A methionine in a loop, flanked by helices that offer both greasy and acidic side chains, is the landmark of this binding site. It belongs to precorrin-2 dehydrogenase from Eubacteriales, the target of a 92-residue helical minibinder. All structures and binding outcomes here were computed, and none was measured.

The target sequence, possibly one domain of the protein: MGEKRMSRQFPIFLDISNKKIYVYGAGKIASRRVMTLLDFSPCLTVVAPQASPKIMEASEAGMLRWVCEKYEAGTVPEDAFMVLAATDDNAVNEAVWRECKGKRIPVNVCSDRSLCDFQFPGIAIKDDVVIGINAGGADHRLAREWTDRIRKEVEKDGYDDQAEKAQNDSKAQKNGPGDQDG

The starting binder: MGPFRRFFVQMFKIIFRFAQNLGYQKEGMEALGKIIKKLKKEGKGLDPKYKKEWKVAYEAALVFYKKVKKGESEDLIKIHRKYFDKYQELAK

Backbone model:
Amino acid sequence: MGEKRMSRQFPIFLDISNKKIYVYGAGKIASRRVMTLLDFSPCLTVVAPQASPKIMEASEAGMLRWVCEKYEAGTVPEDAFMVLAATDDNAVNEAVWRECKGKRIPVNVCSDRSLCDFQFPGIAIKDDVVIGINAGGADHRLAREWTDRIRKEVEKDGYDDQAEKAQNDSKAQKNGPGDQDG
Amino acid sequence: MGPFRRFFVQMFKIIFRFAQNLGYQKEGMEALGKIIKKLKKEGKGLDPKYKKEWKVAYEAALVFYKKVKKGESEDLIKIHRKYFDKYQELAK
Repeated sequence: MGEKRMSRQFPIFLDISNKKIYVYGAGKIASRRVMTLLDFSPCLTVVAPQASPKIMEASEAGMLRWVCEKYEAGTVPEDAFMVLAATDDNAVNEAVWRECKGKRIPVNVCSDRSLCDFQFPGIAIKDDVVIGINAGGADHRLAREWTDRIRKEVEKDGYDDQAEKAQNDSKAQKNGPGDQDG
Repeated sequence: MGPFRRFFVQMFKIIFRFAQNLGYQKEGMEALGKIIKKLKKEGKGLDPKYKKEWKVAYEAALVFYKKVKKGESEDLIKIHRKYFDKYQELAK
């Protein structure tokens, strides 16, 4: 089990576009992380015998590949750039972790921070700006609160006043005698 | 991968949310409107080699906007797949 409080972690930004990323599990936590990863254009594969409607629809839409199978030992691809062990079964998550360690593949284990090679941050995105949020790993509520706060703040941003003014002027035209979108 | 993939991810999230909850209609139209505005801006002065890719993304956004505005939630995921497959073929 990891320590109650971890050392402060140094944030880095990785280009994961076209990188092969494997997520084991398709529950609530896995689905949330999958949707976050999609914004960064990886080659994303989800391995789980069942998936949320969101994952199934994302696969049908072509946004990711869903492999409808349970994890089997030895099957993590050697060329995986990164792995998330995010099933609801701690024994499966540990088995995925052990295989990744043997293959020297970076792995995040959602059920045990002490096994993680990296932390999965809260993410806020506004245009080209990406903000990663980590609250030391021990307080999920604190990280969530800060992520929600920052997401709200970037939507209030005055740097987009002209874009929002143009949108508001367009809405005013739609409400009165006015223009239609094409 | 191509320069407009992120818009397909954004459009997927919007149409999925609308299909799950038709009460999202107004918010969905606003979000799609922002995507259309961004695509118009990025289409100005676009390197001609990306014009076909851009057009696929722009047409998809317009189709989704019209569907959401009419309250039509049927087959949105299939429509997304068709446009995204076309986009990926062009982006090879």

That methionine is the target's Met63. In the starting model, the binder's first helix laid Val9, Phe12, Lys13 and Phe16 across the site, while its fourth helix set Ile77, His80, Arg81 and Phe84 against the target's stretch from Glu57 to Met63. Each round applied script-chosen edits to the running best, initially this design.

Round 1 combined Val9Arg, Lys34His and Arg81Met, and ranked far worse. Binder Val9 had rested against the target's Leu38 and Asp39, and Arg81 had donated a hydrogen bond to the backbone of target Glu60. Lys34, in the binder's second helix, had no lasting contact. The variant could not be placed reliably, so crowding at position 9 and a missing donor at 81 are only plausible explanations.

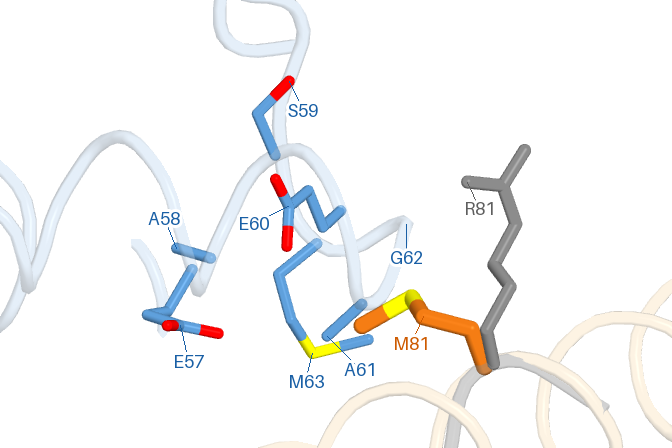
Arg81Met near target Glu60, Ala61 and Gly62, with the variant laid onto the earlier pose, the old side chain gray, the new one orange and target residues blue. Each close-up shows one of several predicted models, with close polar atoms joined by dashes; only those that persist from model to model count as bonds in the text.

In round 2, Lys13Arg, Lys37Leu and Phe84Trp reduced predicted binding. Binder Arg13 kept the lysine's salt bridge to target Asp39 and its hydrogen bond to the Met35 backbone, but stopped packing against that methionine. Trp84 still covered the target's Gly62 and Met63 and added a bond to the Gly62 backbone, while position 37 stayed out of contact. The binder shifted and its Val9 left target Asp39, so lost packing may have outweighed the new bond.

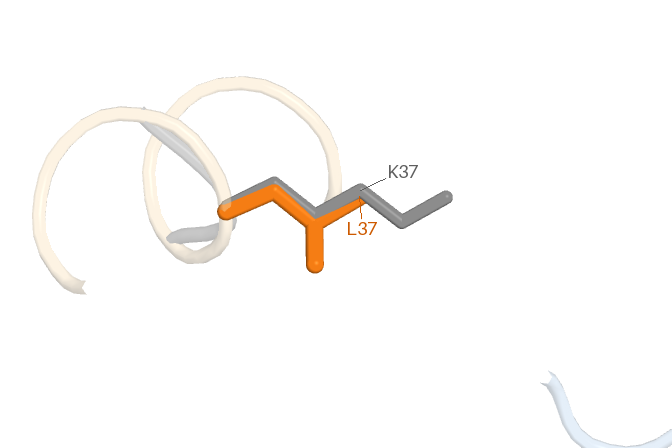
Lys37Leu, with the old binder laid onto the new pose and no target residue near enough to draw.

Round 3 paired Phe12Tyr with Lys13Arg, and the modelled interface deteriorated. Binder Phe12 had nestled among the target's Met35, Glu57, Ala58, Ala61 and Met63. Tyrosine bonded to the Ala58 backbone but gave up Met35 and Glu57. In the shifted pose, binder Arg13 packed more widely and Arg5 found new hydrogen bonds, while Phe16 lost target Pro53. Accommodating a hydroxyl in this largely nonpolar hollow may have unseated the ring.

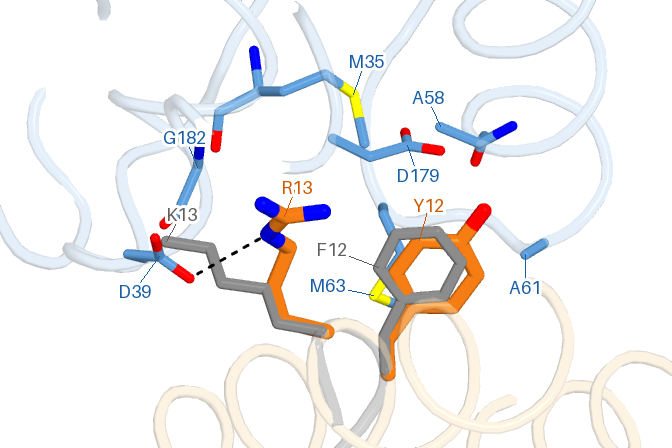
Phe12Tyr and Lys13Arg near target Met35, Asp39, Ala58, Ala61 and Met63, with the old binder laid onto the new pose.

Lys13Phe, Leu62Lys and Ser73Ala made up round 4, which was far inferior by the score and yielded no dependable pose. Of these binder positions, only 13 had engaged the target, and a phenyl ring can supply neither its salt bridge nor its hydrogen bond. Putting a charge in place of leucine might also have disturbed the binder's third helix.

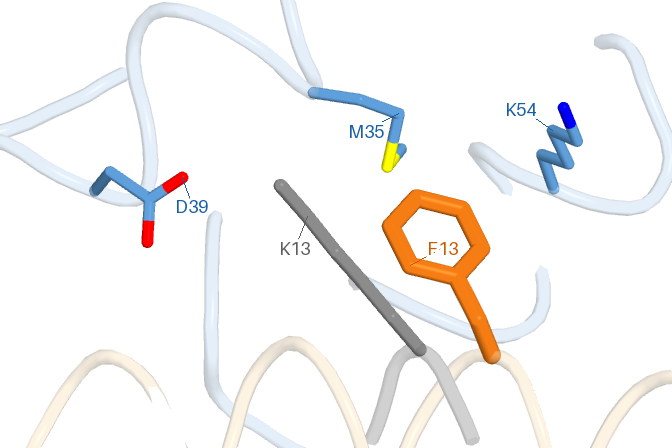
Lys13Phe beside target Met35, Asp39 and Lys54.

Round 5 tried Val9Leu with Tyr65Phe and ranked far worse. Leucine retained valine's contacts with target Leu38 and Asp39 and also reached Met63, but the binder moved and its Lys13 lost the bond to the target's Met35 backbone. The edit at 65 removed only a glancing contact with target Asp181. The longer side chain at 9 may have levered the first helix out of position.

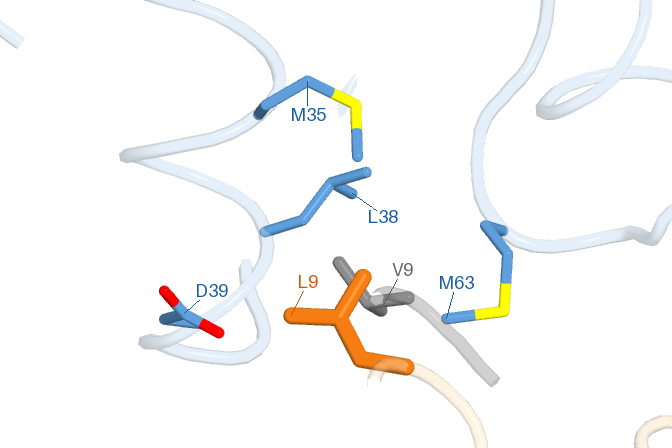
Val9Leu among target Met35, Leu38, Asp39 and Met63.

With Phe12Leu and Ile77His in round 6, predicted binding was sharply reduced. Leucine reached only Ala58 and Met63 of the target hollow that phenylalanine had filled. Binder His77 preserved isoleucine's packing and added a hydrogen bond to target Glu57, but the pose changed and Arg81 lost its bond to target Glu60. An underfilled hollow is a likely cost, although the histidine may share the blame.

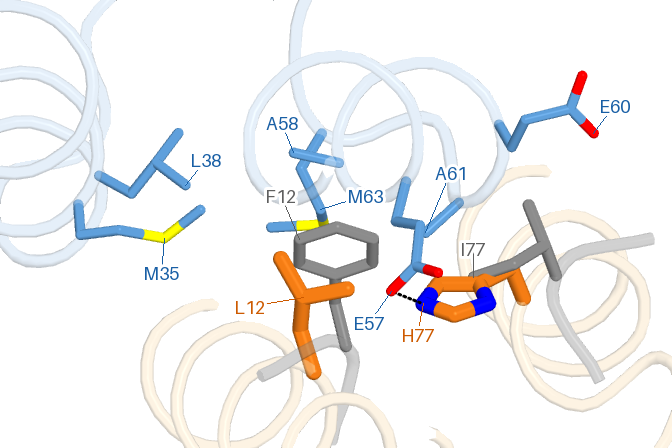
Phe12Leu and Ile77His with target Met35, Glu57, Ala58, Glu60, Ala61 and Met63.

Round 7 brought Lys13Arg together with Glu30Lys, and ranked worse. Arginine reproduced the lysine's interactions with target Met35 and Asp39, and binder position 30 had no lasting contact in either form. The pose shifted, but the contacts do not explain the decline. Arg13 had now appeared in three inferior variants, though never alone.

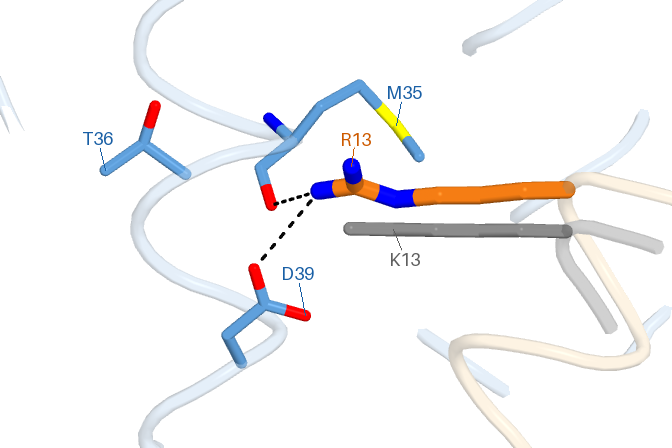
Lys13Arg next to target Met35, Thr36 and Asp39.

In round 8, Phe16Tyr, Glu30Val and Arg81Glu made the modelled interface deteriorate badly. Binder Phe16 had lain against the target's Pro53, Lys54 and Glu57, and no trustworthy pose emerged to show what tyrosine did there. Glutamate at 81 is a reasonable suspect: it cannot donate arginine's hydrogen bond, and it would bring negative charge close to target Glu60.

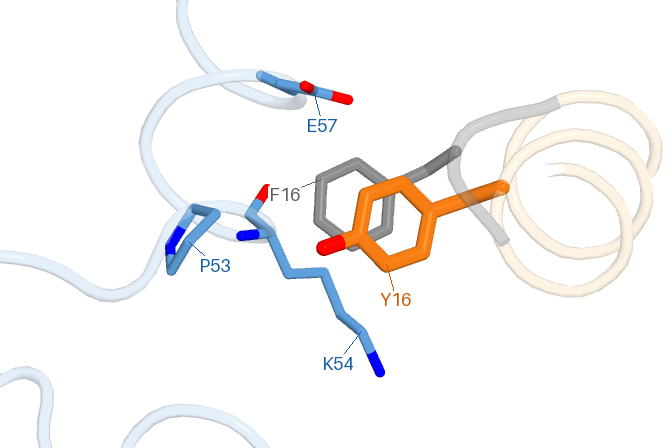
Phe16Tyr beside target Pro53, Lys54 and Glu57.

Round 9, Glu30Asp plus Arg81Tyr, was inferior by the score. Tyrosine lay against target Glu60, Ala61 and Gly62 as arginine had, but the hydrogen bond to the Glu60 backbone disappeared and the binder moved. Since binder position 30 again made no stable contact, the result suggests that packing alone does not replace what arginine offers at 81.

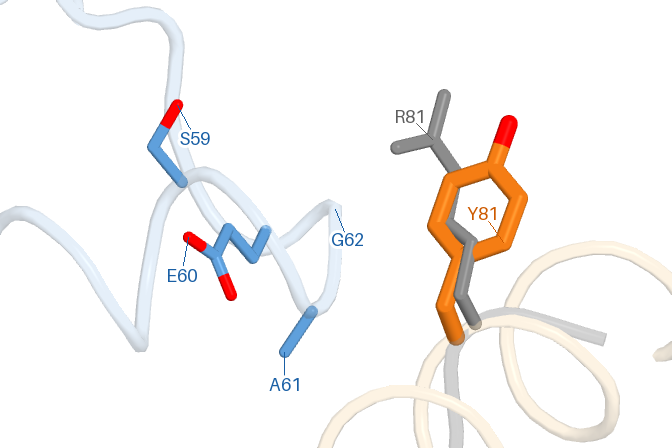
Arg81Tyr with target Ser59, Glu60, Ala61 and Gly62.

Round 10 introduced Phe7Tyr, Lys13Ala and Glu53Leu, and predicted binding was greatly reduced. Binder positions 7 and 53 were not steadily engaged before or after. Alanine at 13 lost everything the lysine had done at target Met35 and Asp39. Binder Val9 also slipped off Asp39, and His80 lost its hydrogen bond to the backbone of target Ala61. Together with round 4, this points to a need for reach and positive charge at 13.

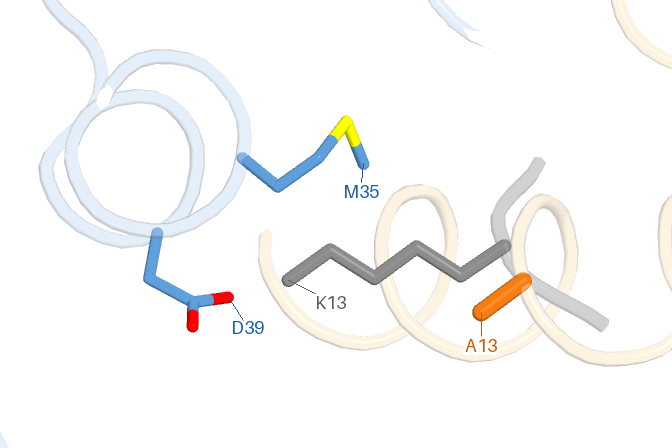
Lys13Ala opposite target Met35 and Asp39.

Round 11 combined Arg5Tyr and Leu22Pro, and ranked better, becoming the running best. Binder Arg5 had simply leaned on target Ser41. Tyrosine kept that contact and hydrogen-bonded to the backbone of target Leu38, so its rigid ring may have held a hydroxyl just where one was useful. Pro22, in the binder's second helix, made no lasting contact but could have contributed to the accompanying shift in pose. The gain came even though binder His80 lost its bond to target Ala61.

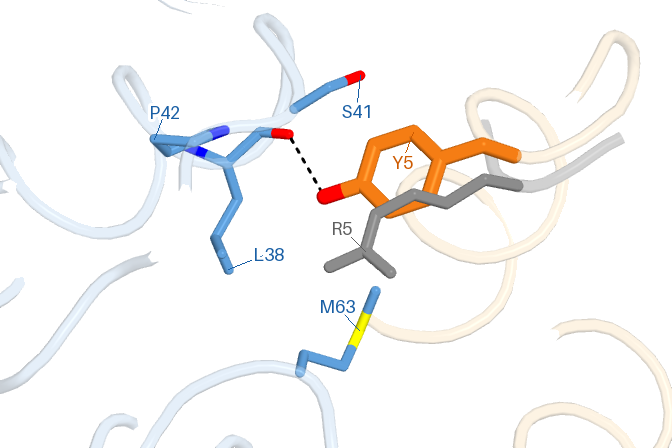
Arg5Tyr near target Leu38, Ser41, Pro42 and Met63.

On that new background, round 12 tested Phe8Arg and Val9Ser, which ranked far worse. Binder Phe8 had only grazed target Met63, whereas arginine packed against it and bonded to the Gly62 backbone. Ser9 gained a hydrogen bond to target Asp39 but lost Met63, which valine reached in the running best. Binder Tyr5 also lost its backbone bond, and Met1 and His80 shed some packing. The new polar contacts apparently could not compensate for disrupting a nonpolar patch.

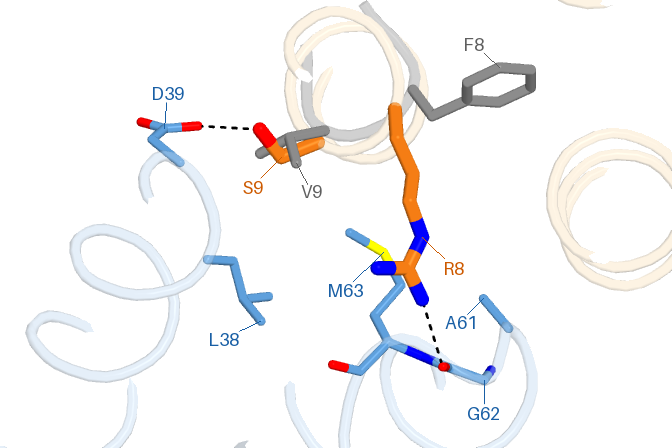
Val9Ser and Phe8Arg with target Leu38, Asp39, Gly62 and Met63.

With Gly33Lys and His80Phe in round 13, the modelled interface improved, and both edits were carried forward. Binder Phe80 touched the same target residues as histidine, Ala61 and Met63. With histidine's hydrogen bond already gone, a wholly nonpolar ring probably suited those neighbours better. Lys33 did not engage the target, but replacing a flexible glycine may have steadied the binder's second helix, so the credit cannot be assigned.

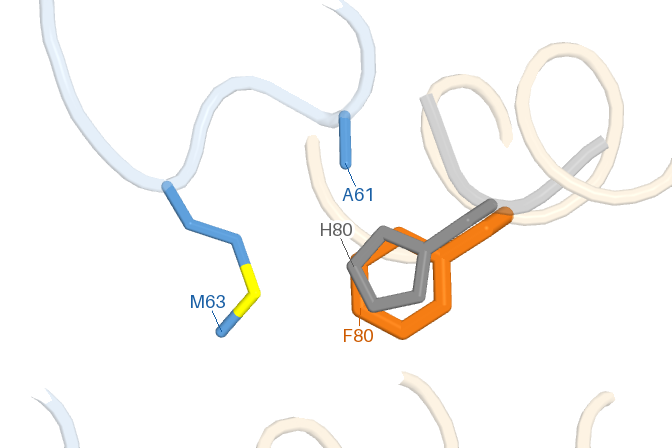
His80Phe against target Ala61 and Met63.

Round 14 applied Val9Trp, Phe12Leu and Lys38Thr, and predicted binding was reduced. Binder Trp9 added packing with target Met35 and a hydrogen bond to Asp39, while Thr38 removed a positive charge from the vicinity of target Lys126. However, Leu12 held only Ala61 and Met63 of the target's hollow, and binder Ile77 lost target Glu57. As in round 6, leucine seemed a poor substitute for the broad aromatic ring.

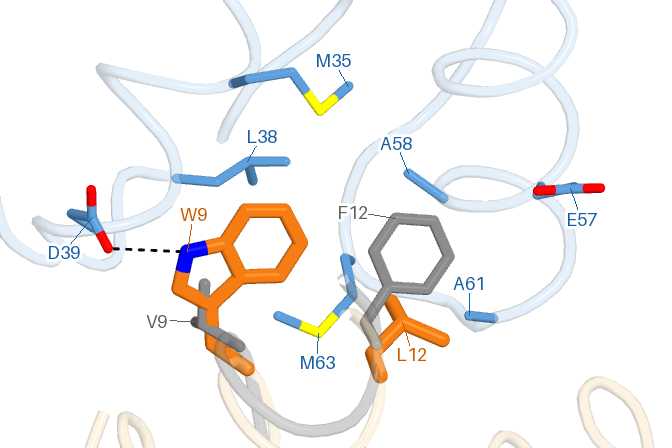
Phe12Leu and Val9Trp among target Met35, Leu38, Asp39, Ala61 and Met63.

Gln20Met and Gly43Ala, in round 15, left predicted binding essentially unchanged. Neither binder position, one in the first helix and one in the second, held a stable target contact before or after, which fits the neutral result. The running best stayed as it was.

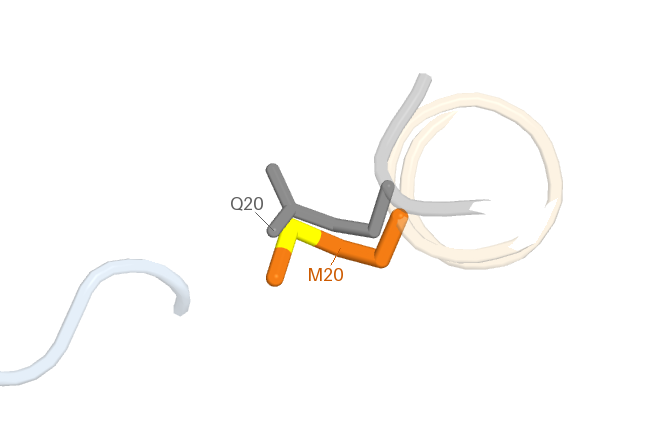
Gln20Met, with no target residue close enough to be shown.

Round 16 tried Lys37Thr and Lys41Arg, and ranked about the same. Both sit in the binder's second helix. Threonine gave up a faint brush with target Glu164, and position 41 remained unengaged. Little seemed to depend on either side chain, and the edits were not kept.

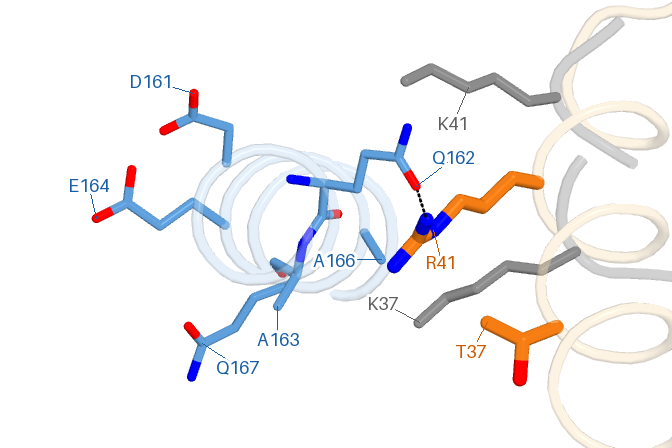
Lys41Arg and Lys37Thr near target Asp161, Glu164 and Gln167.

Round 17 combined Ala19Lys, Gln20Met and Gln88Lys, and was superior by the score, so all three were kept. Binder Ala19 had made no steady contact, whereas lysine reached target Glu57 to form a salt bridge. Lys88 turned a passing touch of target Gly62 into a backbone hydrogen bond. Met20 only skimmed target Pro53 and had been part of a neutral pair in round 15. The lysines are therefore the likelier contributors, adding polar contacts at the rim while leaving the core intact.

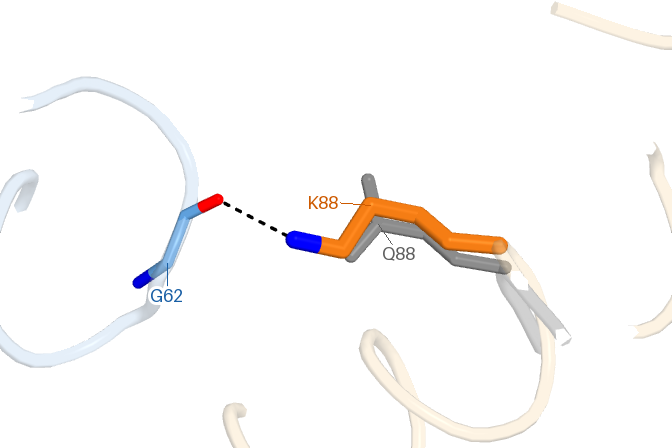
Gln88Lys beside target Gly62.

The design from round 17 was the overall best, ranking far better than the start, with a confidently predicted interface. It carried Arg5Tyr, Ala19Lys, Gln20Met, Leu22Pro, Gly33Lys, His80Phe and Gln88Lys.

Its sequence: MGPFYRFFVQMFKIIFRFKMNPGYQKEGMEALKKIIKKLKKEGKGLDPKYKKEWKVAYEAALVFYKKVKKGESEDLIKIFRKYFDKYKELAK

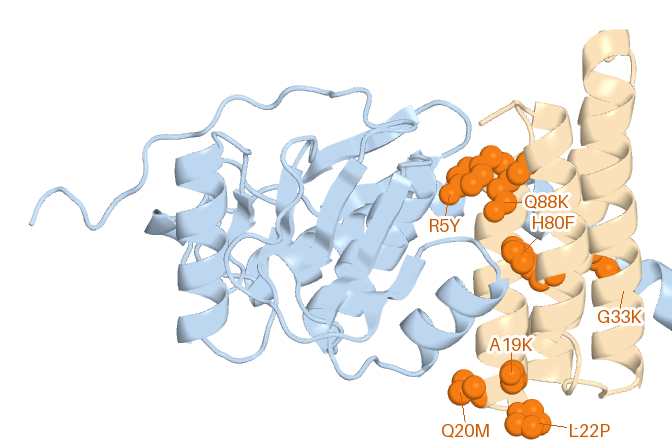
The whole final complex, with the target pale blue, the binder pale orange and side chains that differ from the start as orange spheres.

Against this target, the predictions favor a closely fitted nonpolar core. On the binder's first helix, that means a compact valine at 9 against target Leu38, Asp39 and Met63, phenylalanine at 12 in the hollow between target Met35 and Met63, and phenylalanine at 16 over target Pro53, Lys54 and Glu57. On the fourth helix, Ile77, Phe80 and Phe84 cover the target's stretch from Glu57 to Met63.

Around that core, the predictions favor side chains that reach the target's acids and exposed backbone. Binder lysines at 13 and 19 pair with target Asp39 and Glu57, while binder Tyr5, Arg81 and Lys88 bond to the backbone of target Leu38, Glu60 and Gly62, respectively. The changes to avoid, bearing in mind that each was tested alongside others, are larger or polar residues at 9, leucine or tyrosine at 12, and replacement of Lys13 or Arg81. An extra hydrogen bond tended to accompany better predicted binding only when the existing packing survived.